An exposed β-strand edge poses a particular chemical problem: its backbone offers hydrogen bonds in a fixed geometry, and a partner has to meet them while fitting around the neighbouring side chains. The site on the bacterial RNA-binding protein Hfq presented such an edge, bordered by a helix and loops.

The target sequence was: MSKGSQNNVQDVFLNIIRRDKVPVTIFLVNGVKLQGTVIAFDNFAVMLKNHVVQMIYKHAISTVMPSRTVQLYSAPDEEEGVPST

The starting design, an 81-residue minibinder, was: QKLQIIFFLPDENGENQPVYFSEERIDAMSRRELRRARRIAERLERAVIRRARRNGGSEEFIDFLRSLFRRILDYIDRRLQ

Structure prediction before any mutation:
């Protein structure tokens, strides 16, 4: 089986914050704090945009926190009152 | 702001093992799941802090990480009451 297994929480999270342009705070393992939006990622790295675009290797990341709550797993198609795209 | 955090922790093969915590996820857990999540959070806290120390993290950063885990554990404990 390939390593890029589907539906892992990291990929789900990164896809949602990239799609919705949710600002995030990324703390590196050494304590460096970076803020911006994720514009791209793959299995090894995240591209973060603020005043510049920087590539951050995932092995250097300690913690990622979004600036606002994001829904990682869609609620069932219930009546949430948000029909628009 | 609601608690929503992903920790990136490499396993022995260097691959990231993401650990995700959020208030919404904790709210949906059964008591058995909450107890397991609590044990995982305690282990994760030690591993995350050790990694930060090895990589030159300041005591301020270490204290910040501890505060994140305190928030996680406090939220779980409120649910376990």
């Amino acid at each position: 089986m390939s390593k890029g297994s589907q539906n892992n929480v990291q990929d789900v999270f990164l896809n949602i914050i990239r799609r919705d342009k949710v600002p995030v705070t990324i703390f590196l393992v050494n304590g460096v704090k970076l803020q911006g939006t994720v514009i791209a990622f793959d299995n090894f790295a995240v591209m973060l945009k603020n005043h510049v675009v920087q590539m951050i290797y995932k092995h250097a990341i300690s913690t990622v926190m979004p600036s606002r709550t994001v829904q990682l797993y869609s609620a069932p198609d219930e009546e949430e009152g948000v029909p628009s795209t | 702001q609601k608690l929503q955090i992903i920790f990136f922790l490499p396993d022995e093969n260097g691959e990231n093992q993401p650990v995700y915590f959020s208030e919404e996820r904790i709210d949906a857990m059964s008591r058995r799941e909450l107890r397991r999540a609590r044990r995982i959070a305690e282990r994760l806290e030690r591993a995350v802090i050790r990694r930060a120390r090895r990589n030159g993290g300041s005591e301020e950063f270490i204290d910040f990480l501890r505060s994140l885990f305190r928030r996680i554990l406090d939220y779980i404990d409120r649910r376990l009451q």

All structures here were predicted by computer, and every outcome came from assessing the modelled interface rather than from measurement.

The binder's first strand paired with the backbone of Hfq's S62 and V64, while its second strand and helices met the surrounding surface. Each step made replacements in the template, meaning the best design up to that point.

The first step combined I6L, in the first strand, with F64H, in the third helix, and predicted binding was greatly improved. L6 kept the backbone hydrogen bond to Hfq's V64 and the contact with its F13, and also reached its Q10. H64 lay against target F27, as the phenylalanine had. Leucine branches farther from the backbone than isoleucine and may have fitted better, but this step could not divide the credit. Both replacements entered the template.

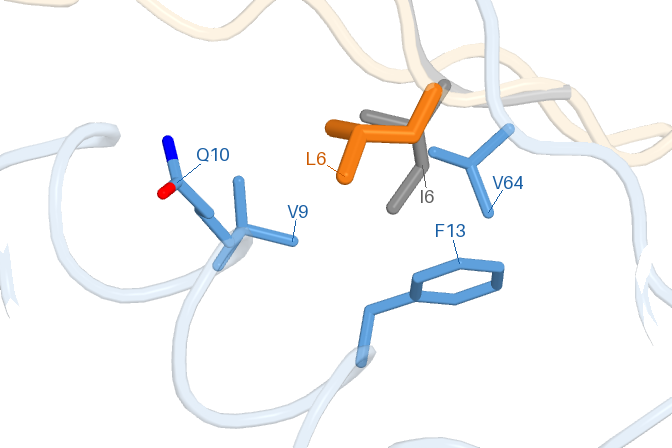
Position 6 is shown for I6L, with the old side chain gray, the new one orange, and target residues V9, Q10, F13 and V64 blue. The close-ups each come from a single predicted structure, whose polar contacts are dashed; a bond that most other predictions lack is treated as absent in the text.

R51E, in the second helix, ranked far lower. Glutamate touched Hfq's V29 just as arginine had, and the only contact lost was elsewhere, between binder Q4 and target F13. That hardly explained so large a drop. The charge reversal was a plausible cause, since nearby target backbone carbonyls would suit a hydrogen-bond donor better than an acid. R51 stayed.

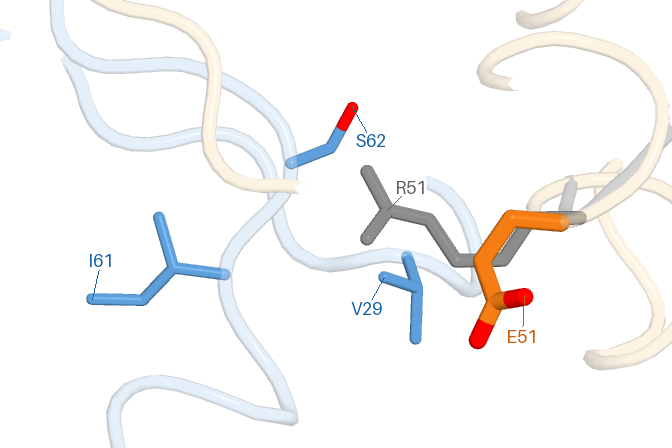
R51E is shown with target residues V29, I61 and S62.

H64F restored the original phenylalanine and gave a poorer predicted binder. The ring still met Hfq's F27 and added its M65, while binder I5 lost target T63. Although these contacts offered no clear reason, the reversal isolated position 64: alongside L6, histidine was preferred over the more hydrophobic ring, and it was retained.

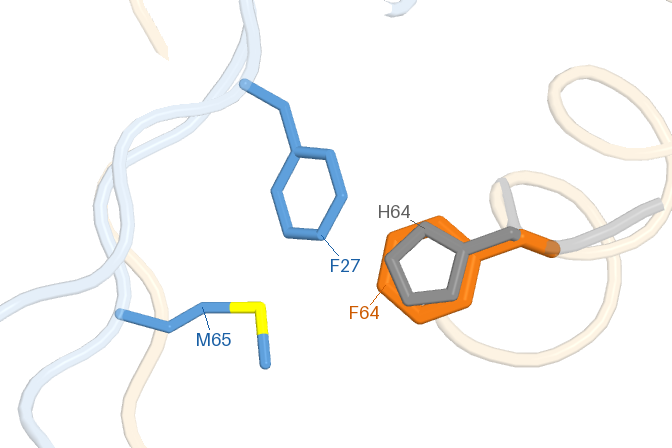
H64F is shown with target residues F27 and M65.

With P18Y, in the second strand, predicted binding was essentially unchanged. Proline had rested against Hfq's Q10, and tyrosine kept that contact while hydrogen-bonding to its N7. An exposed hydrogen bond often just replaces one made to water, which may be why nothing was gained. The template kept proline.

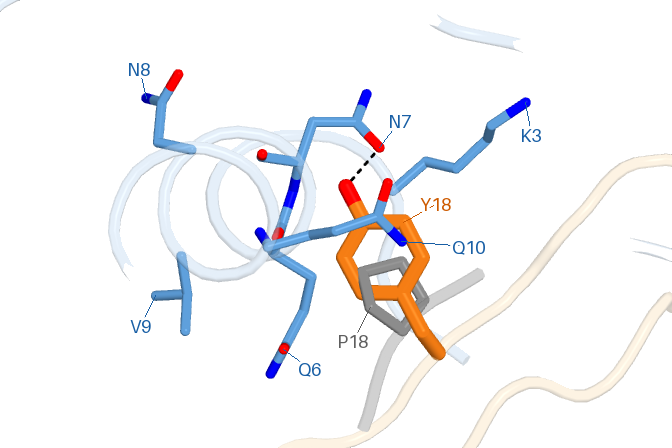
P18Y appears beside target residues including Q6, N7, V9 and Q10.

Y20F, on the same strand, ranked about level with the template and was not carried forward. Either ring lay against target V9, F13 and L72, and the backbone of F20 formed a hydrogen bond to target Q6. The ring apparently served this hydrophobic patch with little help from the hydroxyl.

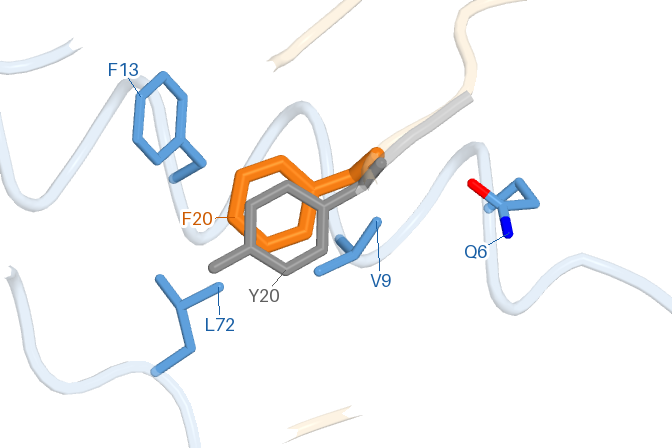
Y20F is shown with target residues Q6, V9, F13 and L72.

The next step paired L6M with H64R, and the result was expected to be a weaker binder. Methionine kept leucine's contacts and added Hfq's V9, while arginine stayed against its F27. Elsewhere, binder Q4 lost target F13 and binder N55 lost target N30. Flexible side chains can be costly to hold still, but neither replacement could be blamed alone, and both were dropped.

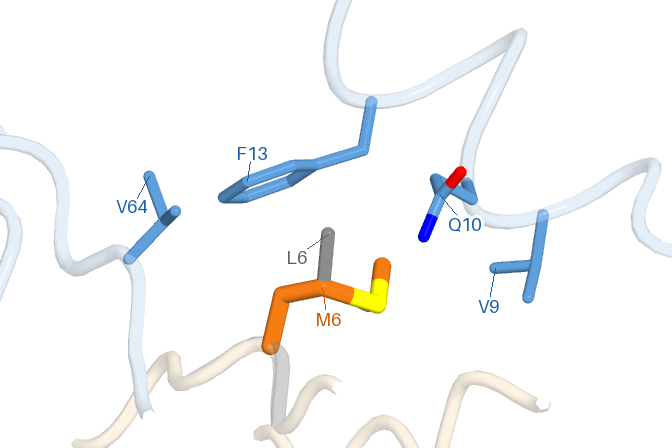
L6M is shown with target residues V9, Q10, F13 and V64.

N16V, in the second strand, produced a better predicted binder. Asparagine had only grazed Hfq's K58, whereas valine settled against both K58 and H59. Binder R51 also hydrogen-bonded to the target backbone at H59 and I61, though such bonds had appeared in poorer variants too. Valine favors strand conformations and probably suited the hydrocarbon stretch of the lysine. V16 joined the template.

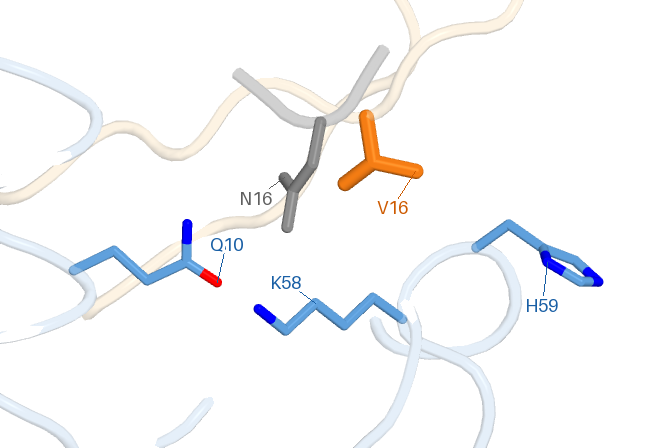
N16V appears beside target residues Q10, K58 and H59.

I5W, in the first strand, was expected to reduce affinity sharply. Isoleucine had spanned Hfq's T63 and M65, but tryptophan met only M65. Binder Q4 traded target P66 for T69, and binder R51 lost its bonds to the target backbone. The bulky indole seemed to disturb the seating of the paired strands, and I5 remained.

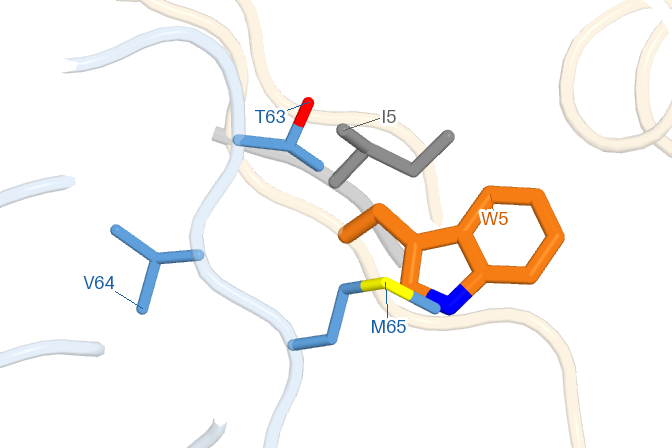
I5W is shown with target residues T63, V64 and M65.

When I5V and R51H came together, predicted binding was reduced. Valine still covered Hfq's T63 and M65. Histidine still touched its V29, but lacked arginine's hydrogen bonds to the backbone of target H59 and I61, and binder F61 lost target N30. The contacts pointed toward position 51, though the paired change could not establish that. Neither replacement was kept.

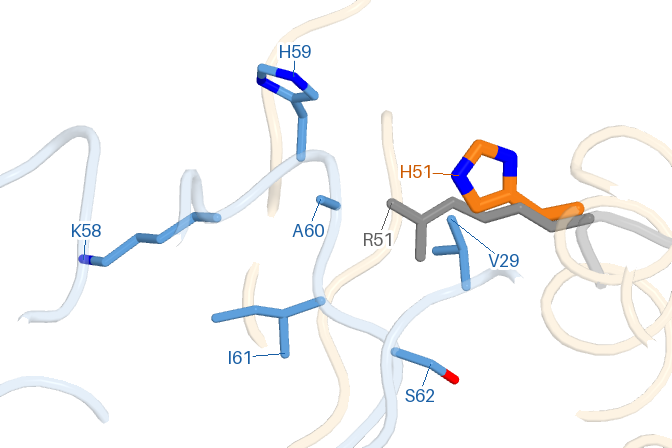
R51H is shown among target residues including V29, H59 and I61.

V19Y, in the second strand, ranked higher and became part of the template. Valine had merely brushed Hfq's Q6, and tyrosine made no consistent contact with the target. Binder L6 did gain packing against target V64, so the benefit may have been indirect, but the tyrosine's own contacts did not explain it.

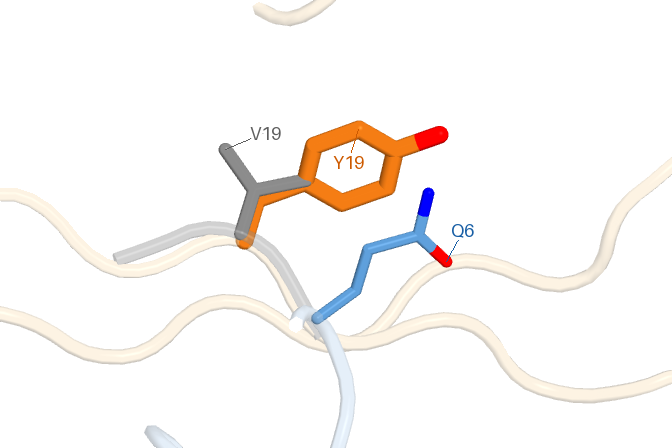
V19Y is shown with target residue Q6.

R25W, in the first helix, left predicted binding about where it was. Both side chains leaned on Hfq's V9, and binder L6 lost its packing against target V64. The large ring found no additional partner, which may explain the indifference. Arginine stayed.

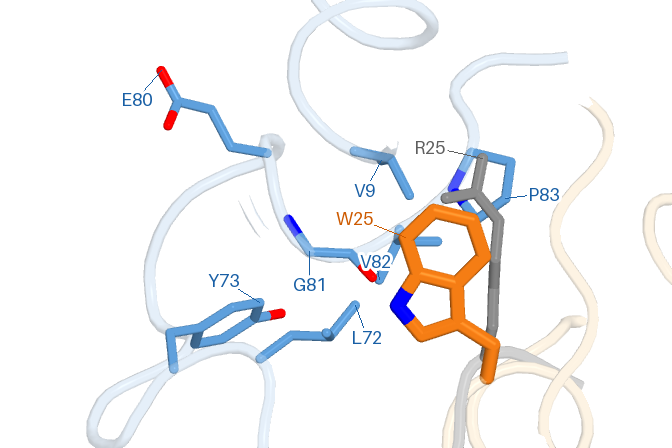
R25W appears with target residues including V9, L72 and Y73.

I5V, now on its own, made no appreciable difference to the ranking and was not adopted. In this template isoleucine touched Hfq's M65, while valine touched both T63 and M65. A smaller branched side chain was thus tolerated where tryptophan had not been, which suggested that R51H had caused the loss in the earlier pair.

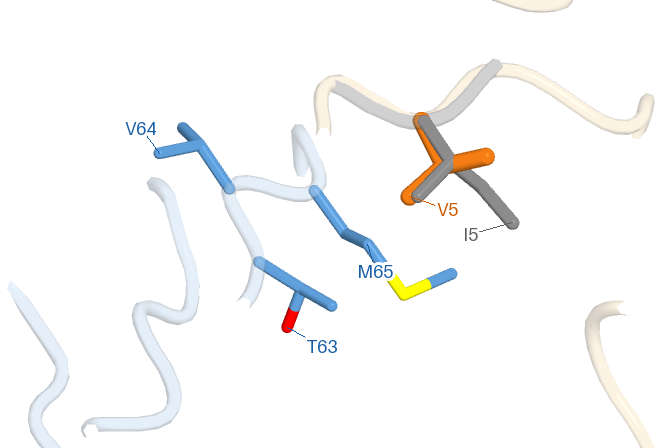
I5V is shown with target residues T63, V64 and M65.

F8D, in the first strand, gave a far poorer predicted binder. Phenylalanine had nestled among Hfq's Q10, K58, I61 and V64, with its backbone bonded to that of target S62. Aspartate scarcely reached I61 and S62, the backbone bond disappeared, and binder V16 lost target H59. A short, charged group presumably could neither fill this largely nonpolar hollow nor shed its water cheaply. F8 was retained.

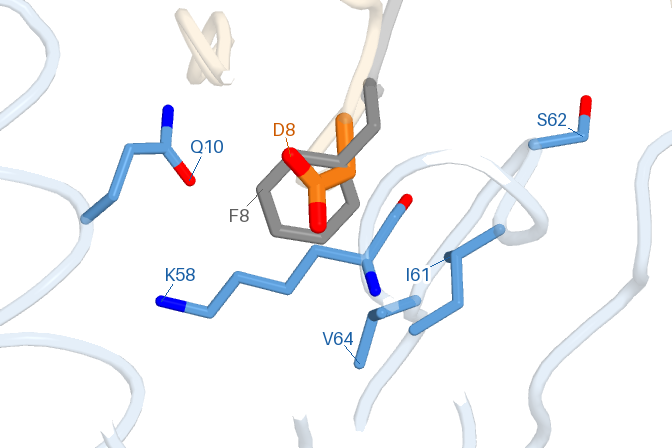
F8D is shown with target residues Q10, K58, I61, S62 and V64.

A52M, in the second helix, ranked far below the template. Alanine had made only glancing contact with Hfq's V29, and with methionine the binder could not be placed reliably on the target. There may have been no room for a longer side chain, but no dependable contacts were available to check that. Alanine stayed.

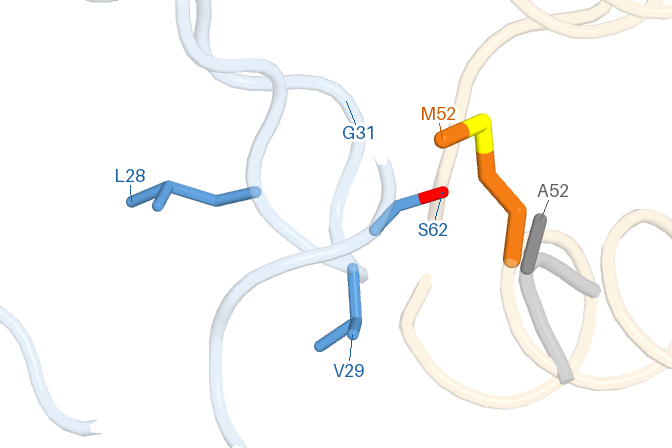
A52M is shown with target residues L28, V29, G31 and S62.

Q4E, in the first strand, was expected to weaken binding. Like glutamine, glutamate lay against Hfq's F13, P66 and V70 and hydrogen-bonded to the V70 backbone. With the contacts unchanged, the likely cost was placing a charge in nonpolar surroundings. The template kept the neutral amide.

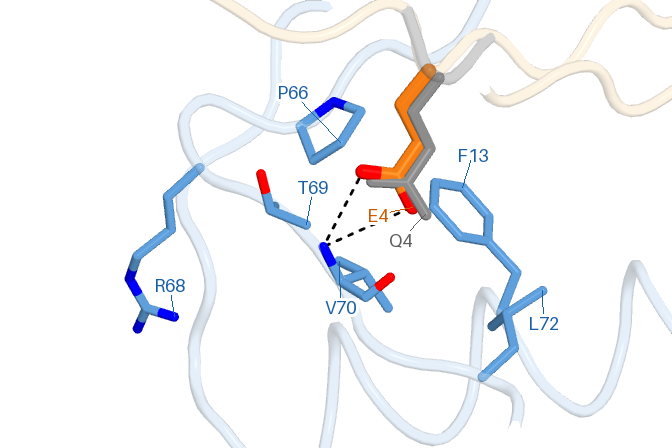
Q4E appears among target residues including F13, P66 and V70.

E24Q in the first helix, together with L65H in the third, ranked lower. Position 24 remained at the fringe, near Hfq's Y73. Histidine formed hydrogen bonds to target S62 and T63, which leucine had hardly reached, while binder N55 and F61 both lost target N30. The new bonds may not have repaid the loss of a hydrophobic helix residue, but the replacements were not separated, and neither was kept.

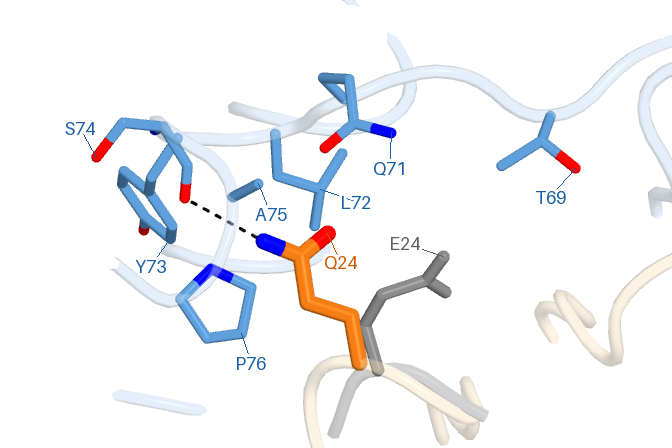
E24Q is shown with target residues including Q71, L72 and Y73.

The best design overall carried I6L, N16V, V19Y and F64H. It ranked far above the start, and its interface was predicted with confidence.

Its sequence was: QKLQILFFLPDENGEVQPYYFSEERIDAMSRRELRRARRIAERLERAVIRRARRNGGSEEFIDHLRSLFRRILDYIDRRLQ

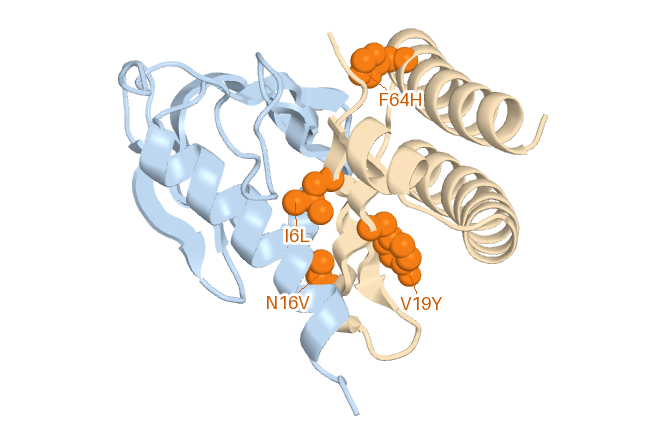
The whole final complex is shown with the target pale blue, the binder pale orange, and the side chains that differ from the start as orange spheres.

The predictions favored a binder strand paired with Hfq's S62 and V64 through positions 8 and 6. That strand did best with a neutral amide at 4, a compact branched side chain at 5, leucine at 6 against target F13, and phenylalanine filling the hollow at 8. On the second strand, they favored valine at 16 beside target K58 and H59, an aromatic ring at 20, and, for less clear reasons, tyrosine at 19. In the helices, they preferred arginine at 51 within reach of the target backbone, a small residue at 52, and histidine at 64 against target F27. The things to avoid were acids at binder positions 4, 8 and 51, and bulk at 5 and 52.